Tuning a nanobody against an antibiotic biosynthesis monooxygenase

The target is an antibiotic biosynthesis monooxygenase from the bacterial phylum Chloroflexota, or possibly one domain of it. Its binder is a nanobody of 117 residues. All structures and binding effects described here are inferred by computation, not observed in experiments.

Target sequence: MILEHIILDVVPEQAEAFVEAFRQASPIIAATDGYIRHELNCCLETPGRFVLLVQWDTLEAHMVNFRQSPAYEQWRAALHHFYVNKPLVEHFELAYAHAAPVK

Starting nanobody: QVQLVESGGGLVQSGDSLRLSCTASGRSISDLELGWYRQAPGKRRELVADISARGSTIYADSVKGRFTISRDNTKDTVYLQMNSLKPEDTAVYYCNALDLRKDNDYWGKGTQVTVSS

Folding the sequences together gives this model.
């Protein structure tokens, strides 16, 4: 299981439009073989900044199954014009997890 | 490794046109996602235009309708046609290449574009 992590910077005045475009585009990435889930989180300290977190079965699910597909073209056409700068894309594997007890 | 060299920058007046070129060496660009970014003094480097390996284009809202990105894979070159230039377009323009199979991208050294009023 691989976590893709990306900080996204969007012009603050476009943040609402970006979230709506992201919602509409989400089925595109979600249809990829090896996709597990994703979430988009607003930065509380910096207006217009988000973190995108995507969970994949394998690194290849992102780098091959998604990035080298026609779906990637649709995804970038829908969303990448919102980005102020070039995002840094990084991948992580789980080292440790802990959760609060379920009540 | 990929080396990128930009050319075509210069000093022009508001309303003029310029064409930037970026030539790659070290490998073919046919499989690369290519882009132009710009950085004005005191600002972060920002997207101008991007073109996929399949030819799909994306433009920043500030340049849409005025700038056109294109690629010539036989010359390993990406172009930026800049029309109706404004003083706000003044920046160093950087070429970028990304191999989608890797997490690494490549940057040129940049070319200066200055638009006087």
């Amino acid at each position: 299981m691989i976590l893709e992590h990306i900080i996204l910077d969007v012009v603050p005045e476009q943040a609402e439009a970006f979230v709506e475009a992201f919602r509409q585009a989400s089925p595109i990435i979600a249809a990829t073989d090896g996709y597990i889930r994703h979430e988009l989180n607003c930065c509380l300290e910096t207006p217009g900044r988000f973190v995108l977190l995507v969970q994949w079965d394998t690194l290849e699910a992102h780098m091959v199954n998604f990035r080298q597909s026609p779906a990637y073209e649709q995804w970038r056409a829908a969303l990448h014009h919102f980005y102020v700068n070039k995002p840094l894309v990084e991948h992580f594997e789980l080292a440790y997890a802990h959760a609060a007890p379920v009540k | 490794q990929v080396q990128l060299v930009e050319s075509g920058g210069g000093l022009v007046q508001s309303g003029d046109s310029l064409r930037l070129s970026c030539t790659a060496s070290g490998r073919s660009i046919s499989d690369l996602e290519l882009g132009w970014y710009r950085q004005a003094p005191g600002k972060r480097r920002e997207l101008v235009a991007d073109i996929s390996a399949r030819g799909s284009t994306i433009y920043a809202d500030s340049v849409k309708g005025r700038f056109t990105i294109s690629r010539d894979n036989t010359k390993d070159t990406v172009y930026l046609q800049m029309n109706s230039l404004k003083p706000e377009d003044t920046a160093v323009y950087y070429c970028n290449a990304l191999d989608l199979r890797k997490d690494n991208d490549y940057w040129g050294k940049g070319t200066q574009v200055t638009v006087s009023s």

Numbering runs sequentially along each chain, without an antibody scheme. The site on the target includes a helical stretch bearing R67, Y72, E73, R76 and H81, followed by a loop bearing V84 and K86. In the starting model, the nanobody's CDR1 and CDR2 face the helical stretch, CDR3 reaches target R67, Y72 and K86, and the framework lies against the loop and extends to target D9 and Q14. Every swap is made in the nanobody, and each trial is compared with the parent sequence, meaning the best design so far.

1. The first trial, D50E/L98Y, comes out behind in the prediction. In CDR2, the longer E50 keeps the salt bridge to target R76 and adds one to target K86. In CDR3, L98 only grazes that lysine, whereas Y98 packs against it and hydrogen bonds to target R67. Binder E33 also gains a salt bridge to the lysine, but binder N96 loses its hydrogen bond there. The rearrangement may cost more than it gains, though neither swap can be blamed individually. The starting design remains the parent sequence.

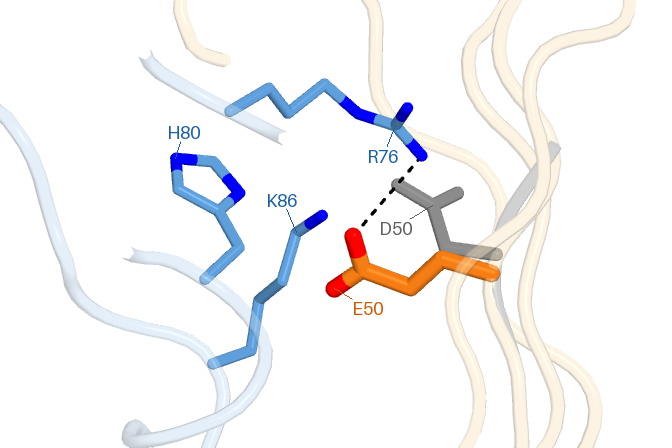
D50E is shown with target R76, H80 and K86, with the old side chain gray, the new one orange and the target's residues blue. Each close-up shows one of several predicted models, with close polar atoms joined by dashes; a bond that most other predictions lack is treated as absent in the text.

2. With S56R/I58V, predicted binding is greatly reduced. In the parent's CDR2, S56 makes a backbone hydrogen bond to target R76, and I58 rests on target R76, A77 and H81. The variant cannot be placed reliably on the target. An arginine beside a target arginine could be repelled, and valine offers less packing surface, so either swap might be responsible.

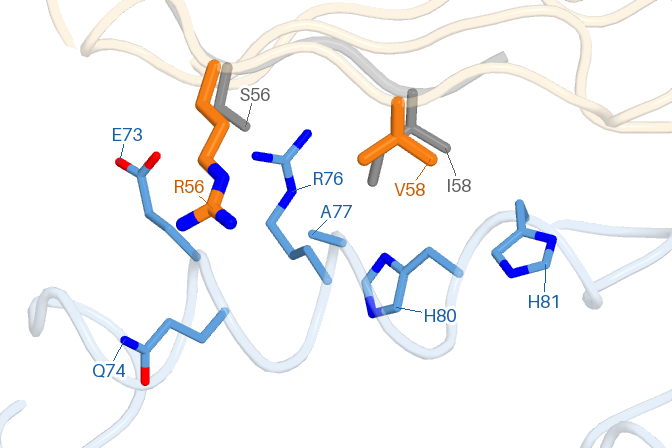
S56R/I58V is shown near target E73, R76, A77, H80 and H81.

3. R101K leaves predicted binding essentially unchanged. This CDR3 arginine only brushes target M63 and Q68, and the lysine packs against the glutamine. Both side chains are long, flexible and positive, which probably makes them interchangeable here. The parent keeps R101.

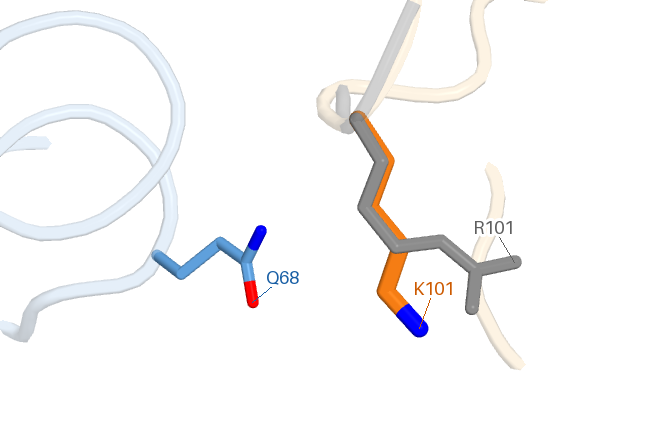
R101K is shown beside target Q68.

4. The CDR3 pair L98Y/D105L is predicted to boost binding. Y98 replaces a glancing contact with a hydrogen bond to target R67 and packing on both R67 and K86. L105 gives up the aspartate's salt bridge to target K86 and packs against it instead, while binder E33 gains a salt bridge to that lysine. Lysine has a hydrocarbon stem beneath its charged tip, so nonpolar neighbors can suit it when an acid elsewhere meets the charge. Since L98Y also appears in trial 1, its value may depend on its partner, and the credit belongs to the pair. This variant becomes the parent sequence.

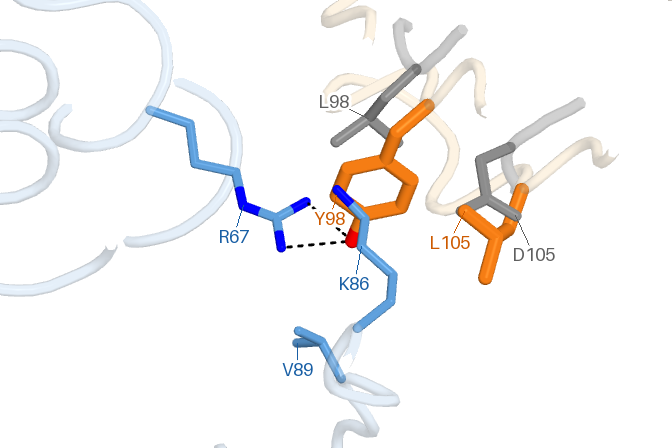
L98Y/D105L is shown with target R67, K86 and V89.

5. For Y59K/D103F, the predicted effect is strongly negative. Y59 in CDR2 makes only marginal contact with target H81, while D103 in CDR3 forms a salt bridge with target R67. The variant has no dependable binding orientation. It brings a positive charge toward an already basic site and replaces a small acid with a bulky ring, and these effects cannot be separated.

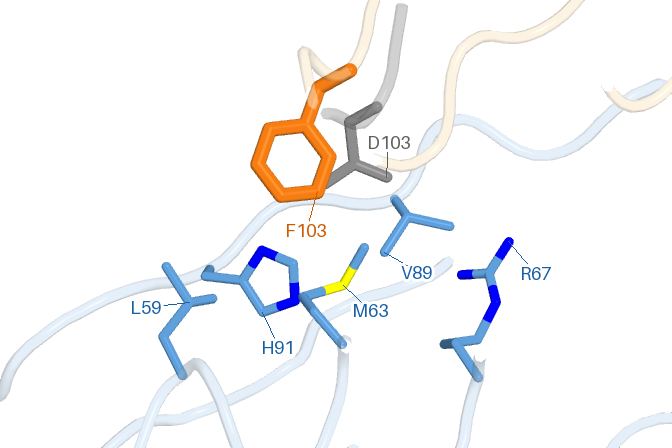
D103F is shown among target L59, M63, R67, V89 and H91.

6. R101L is inferior by the computed score. Arginine and leucine both pack on target Q68, so the contacts do not explain the difference. Given that lysine is tolerated, this position may prefer a long side chain with a charged or polar end.

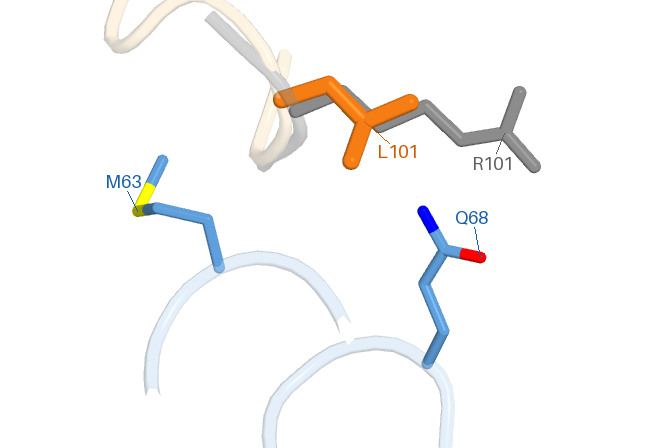
R101L is shown with target M63 and Q68.

7. L100Q is predicted to diminish binding sharply. L100 in CDR3 packs against target R67 and Y72, and its backbone hydrogen bonds to the arginine. With glutamine, the model finds no convincing complex. The backbone could in principle make the same bond, so the likelier cause is a polar amide in a place suited to a hydrophobic side chain.

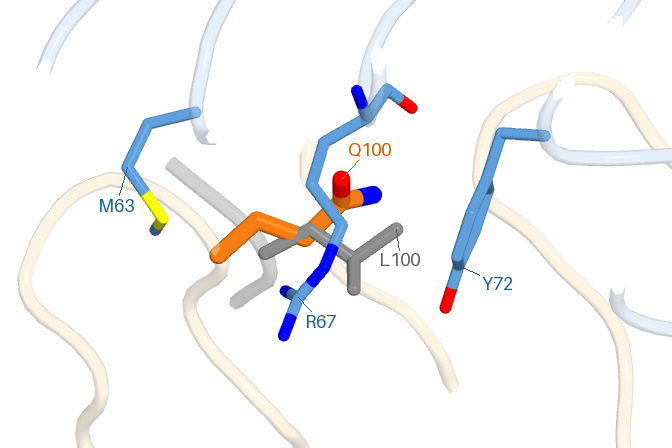
L100Q is shown with target M63, R67 and Y72.

8. I51L falls far behind in the prediction. Either residue at this CDR2 position scarcely reaches target R76. Elsewhere, binder D61 loses its hydrogen bond to target Q14, while binder Y37, D50 and S56 gain contacts with target N85, K86 and E73, respectively. These changes do not account for so large a loss. Isoleucine's branching may help support the shape of CDR2.

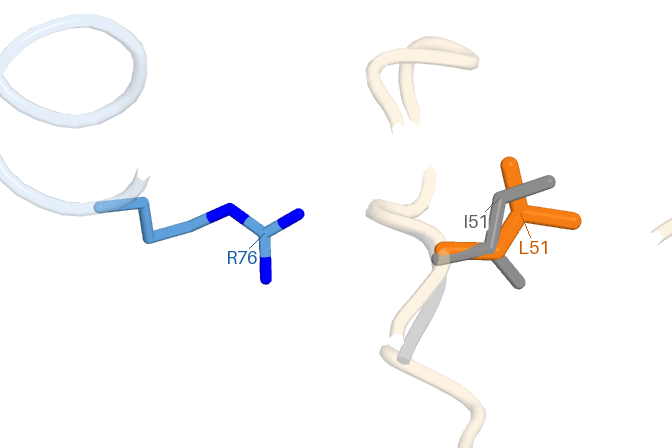
I51L is shown near target R76.

9. With D103N, predicted binding is improved. The aspartate's salt bridge to target R67 disappears, and the asparagine instead packs on target M63 and hydrogen bonds to the backbone of target V89. Binder S56 also adds a hydrogen bond to target R76. An amide is about the size of the acid but can donate hydrogen bonds and is easier to bury, which may suit a place beside methionine. The swap is carried forward with L98Y/D105L as the new parent sequence.

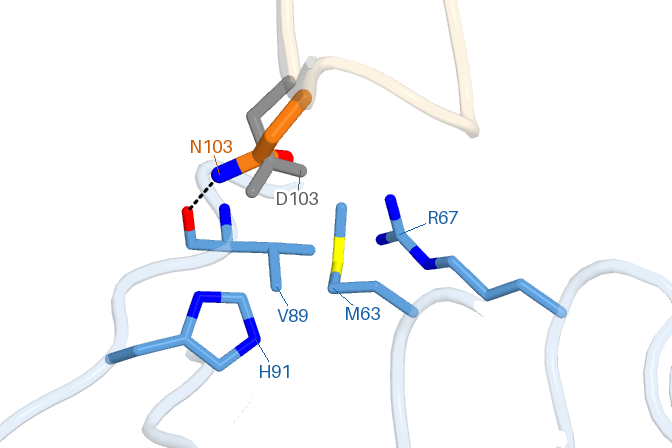
D103N is shown with target M63, R67, V89 and H91.

10. S52D/R101Q has a large negative predicted effect. S52 in the parent's CDR2 hydrogen bonds to target E73 and packs on target R76, while binder R101 lies against target Q68. No trustworthy arrangement emerges for the variant. Repulsion between the new aspartate and the target glutamate is plausible, but the loss of R101 may contribute too.

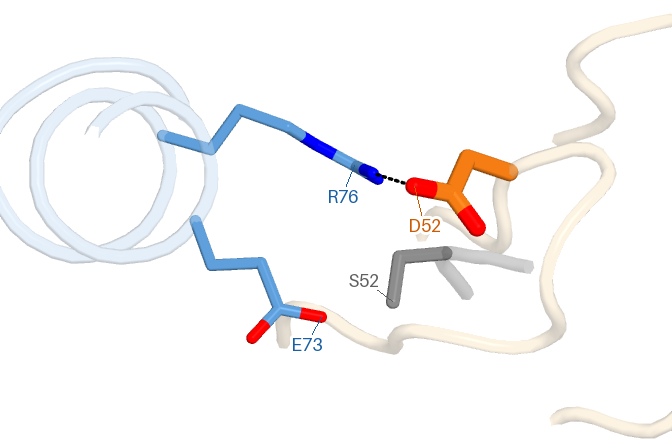
S52D is shown with target E73 and R76.

11. Y98Q/N103E is far inferior by the computed score. Q98 hydrogen bonds to target K86 but loses the tyrosine's packing there and its contacts with target R67. E103 restores a salt bridge to that arginine and packs on target M63 and V89, but lacks the hydrogen bond to the valine's backbone. Binder E46 also loses its packing on target V84. Whichever swap matters more, the restored salt bridge does not compensate.

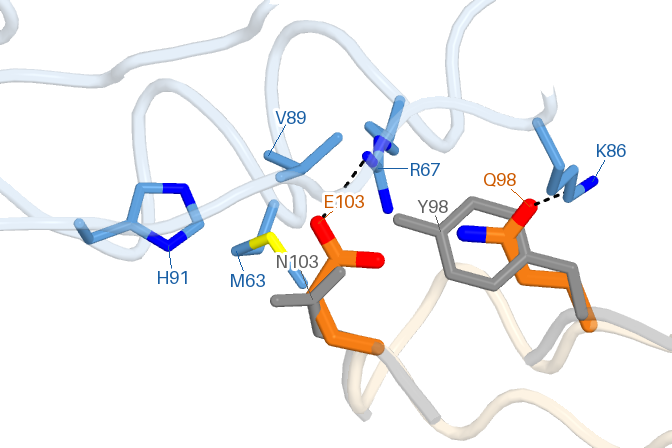
Y98Q/N103E is shown with target M63, R67, K86, V89 and H91.

12. Predicted binding is much reduced by E33F/S52D. E33 in CDR1 hydrogen bonds to target Y72 and forms salt bridges with target R76 and K86, none of which a phenylalanine side chain can do. S52D again puts an acid where serine bonds to target E73. The variant's placement is uncertain, and both swaps are plausible causes.

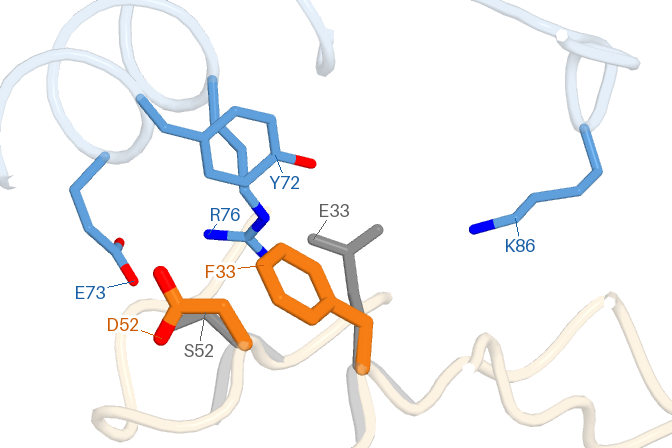
E33F/S52D, laid onto the parent's pose, is shown with target Y72, E73, R76 and K86.

13. N96Y comes out behind in the prediction. At the base of CDR3, tyrosine keeps the asparagine's packing on target K86 but loses its hydrogen bond. Binder Y37, R54 and N103 gain contacts, while in the framework R44 loses its salt bridge to target D9 and E46 leaves target V84. Such scattered changes suggest that the larger ring shifts the nanobody on the site.

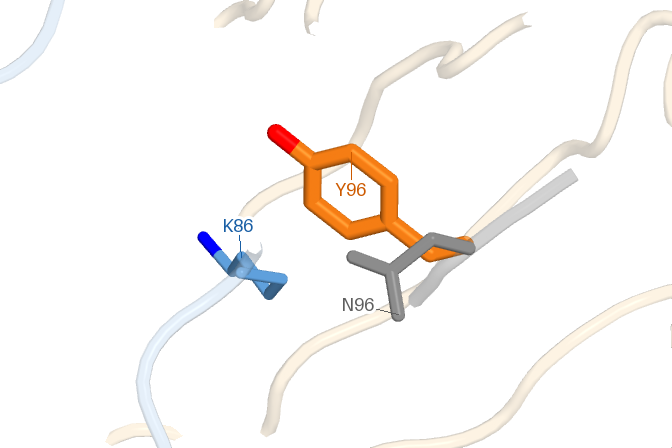
N96Y is shown beside target K86.

14. S52A/Y98R is predicted to diminish binding. A52 still packs on target R76 but cannot hydrogen bond to target E73, which binder S56 now engages. R98 packs on target K86 and bonds to the backbone of target P87, yet it loses the hydrogen bond to target R67 and sets a positive charge near both basic residues. Repulsion and the missing serine hydroxyl could each contribute.

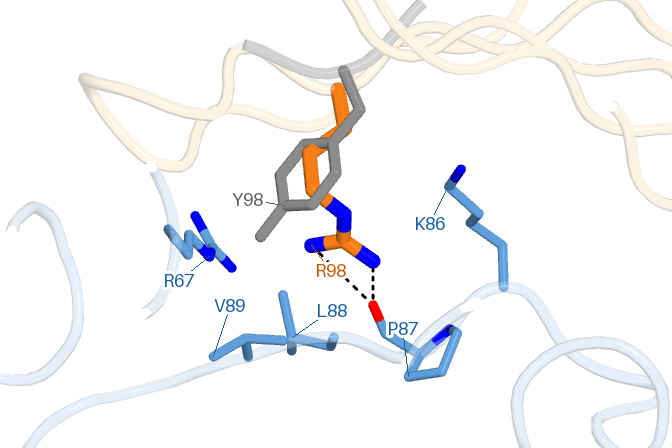
Y98R is shown with target R67, K86, P87, L88 and V89.

15. For R54G, the predicted effect is about neutral. This CDR2 arginine packs on target E73 and forms a salt bridge with it, whereas glycine hardly makes contact. Binder S56 also loses its added hydrogen bond to target R76. These interactions appear to contribute little overall, perhaps because water competes for them. The parent retains R54.

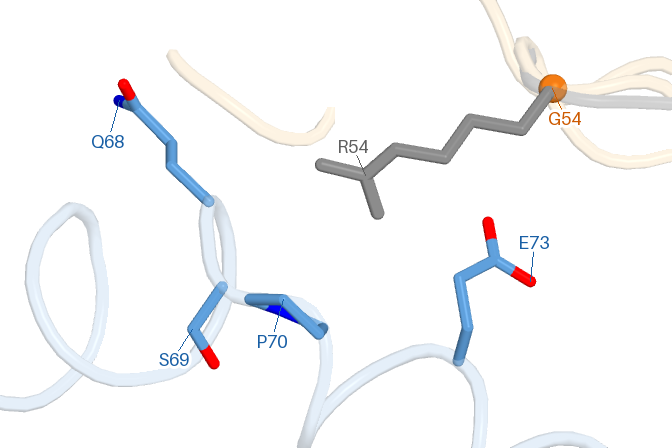
R54G is shown with target Q68, S69, P70 and E73.

16. The predicted effect of I58S is negative. I58 in the current parent spans target H80 and H81, but the small, polar serine reaches only H81. Binder E33 gains packing on target R76, while binder S56 loses a hydrogen bond to it and binder N103 leaves target M63. Poorer coverage of the histidine rings is a likely cause.

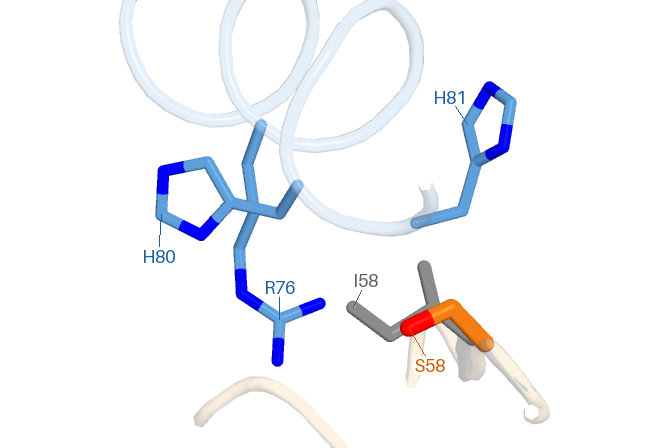
I58S is shown with target R76, H80 and H81.

17. E33W comes out far behind in the prediction, with no credible model of the complex. The glutamate links target Y72, R76 and K86, whereas tryptophan is bulky and cannot balance the two positive charges. This single swap shows the position's sensitivity more directly than trial 12, although it does not separate lost charge from crowding.

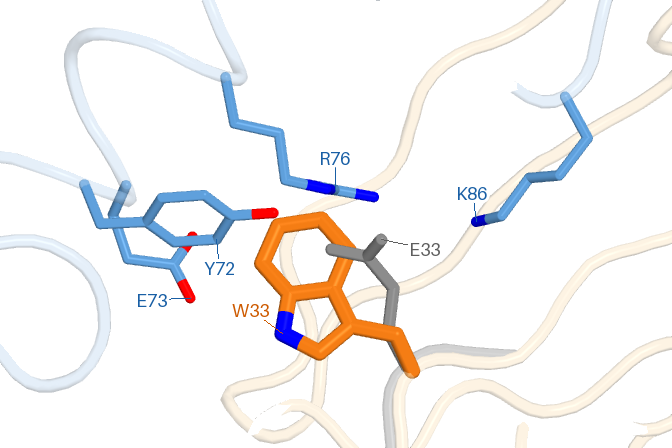
E33W, laid onto the parent's pose, is shown with target Y72, E73, R76 and K86.

The best design is the one from trial 9, carrying L98Y/D103N/D105L, all in CDR3. Its predicted binding is greatly improved over the start, and its interface is modelled with confidence.

Final nanobody: QVQLVESGGGLVQSGDSLRLSCTASGRSISDLELGWYRQAPGKRRELVADISARGSTIYADSVKGRFTISRDNTKDTVYLQMNSLKPEDTAVYYCNAYDLRKNNLYWGKGTQVTVSS

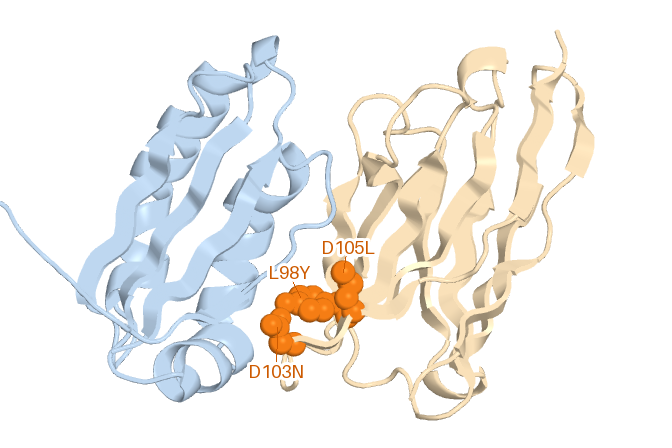
The final complex is shown with the target pale blue, the binder pale orange and the side chains that differ from the start as orange spheres.

The predictions favor a binder that meets the target's R67, R76 and K86 with both well-placed acids and close packing. Binder E33 pairs with R76 and K86, and binder D50 with R76. Around target K86, the preferred arrangement is a small hydrogen-bonding asparagine at binder position 96 and the combination of aromatic Y98 with nonpolar L105, alongside framework Y37 and W107. Hydrophobic side chains suit binder position 100, against target R67 and Y72, and position 58, against target H80 and H81. At binder position 103, a neutral amide reaching target M63 and the V89 backbone is preferred to aspartate.

The predictions also favor keeping binder I51 and a long basic residue at 101, while position 54 tolerates glycine. They argue against bulky rings at binder positions 33 and 96, and against glutamine at 100 or serine at 58. Less certainly, because the evidence comes from paired swaps, they favor serine at binder position 52, with no acid facing target E73, and discourage new positive charges at binder positions 56 and 98, beside the target's basic residues.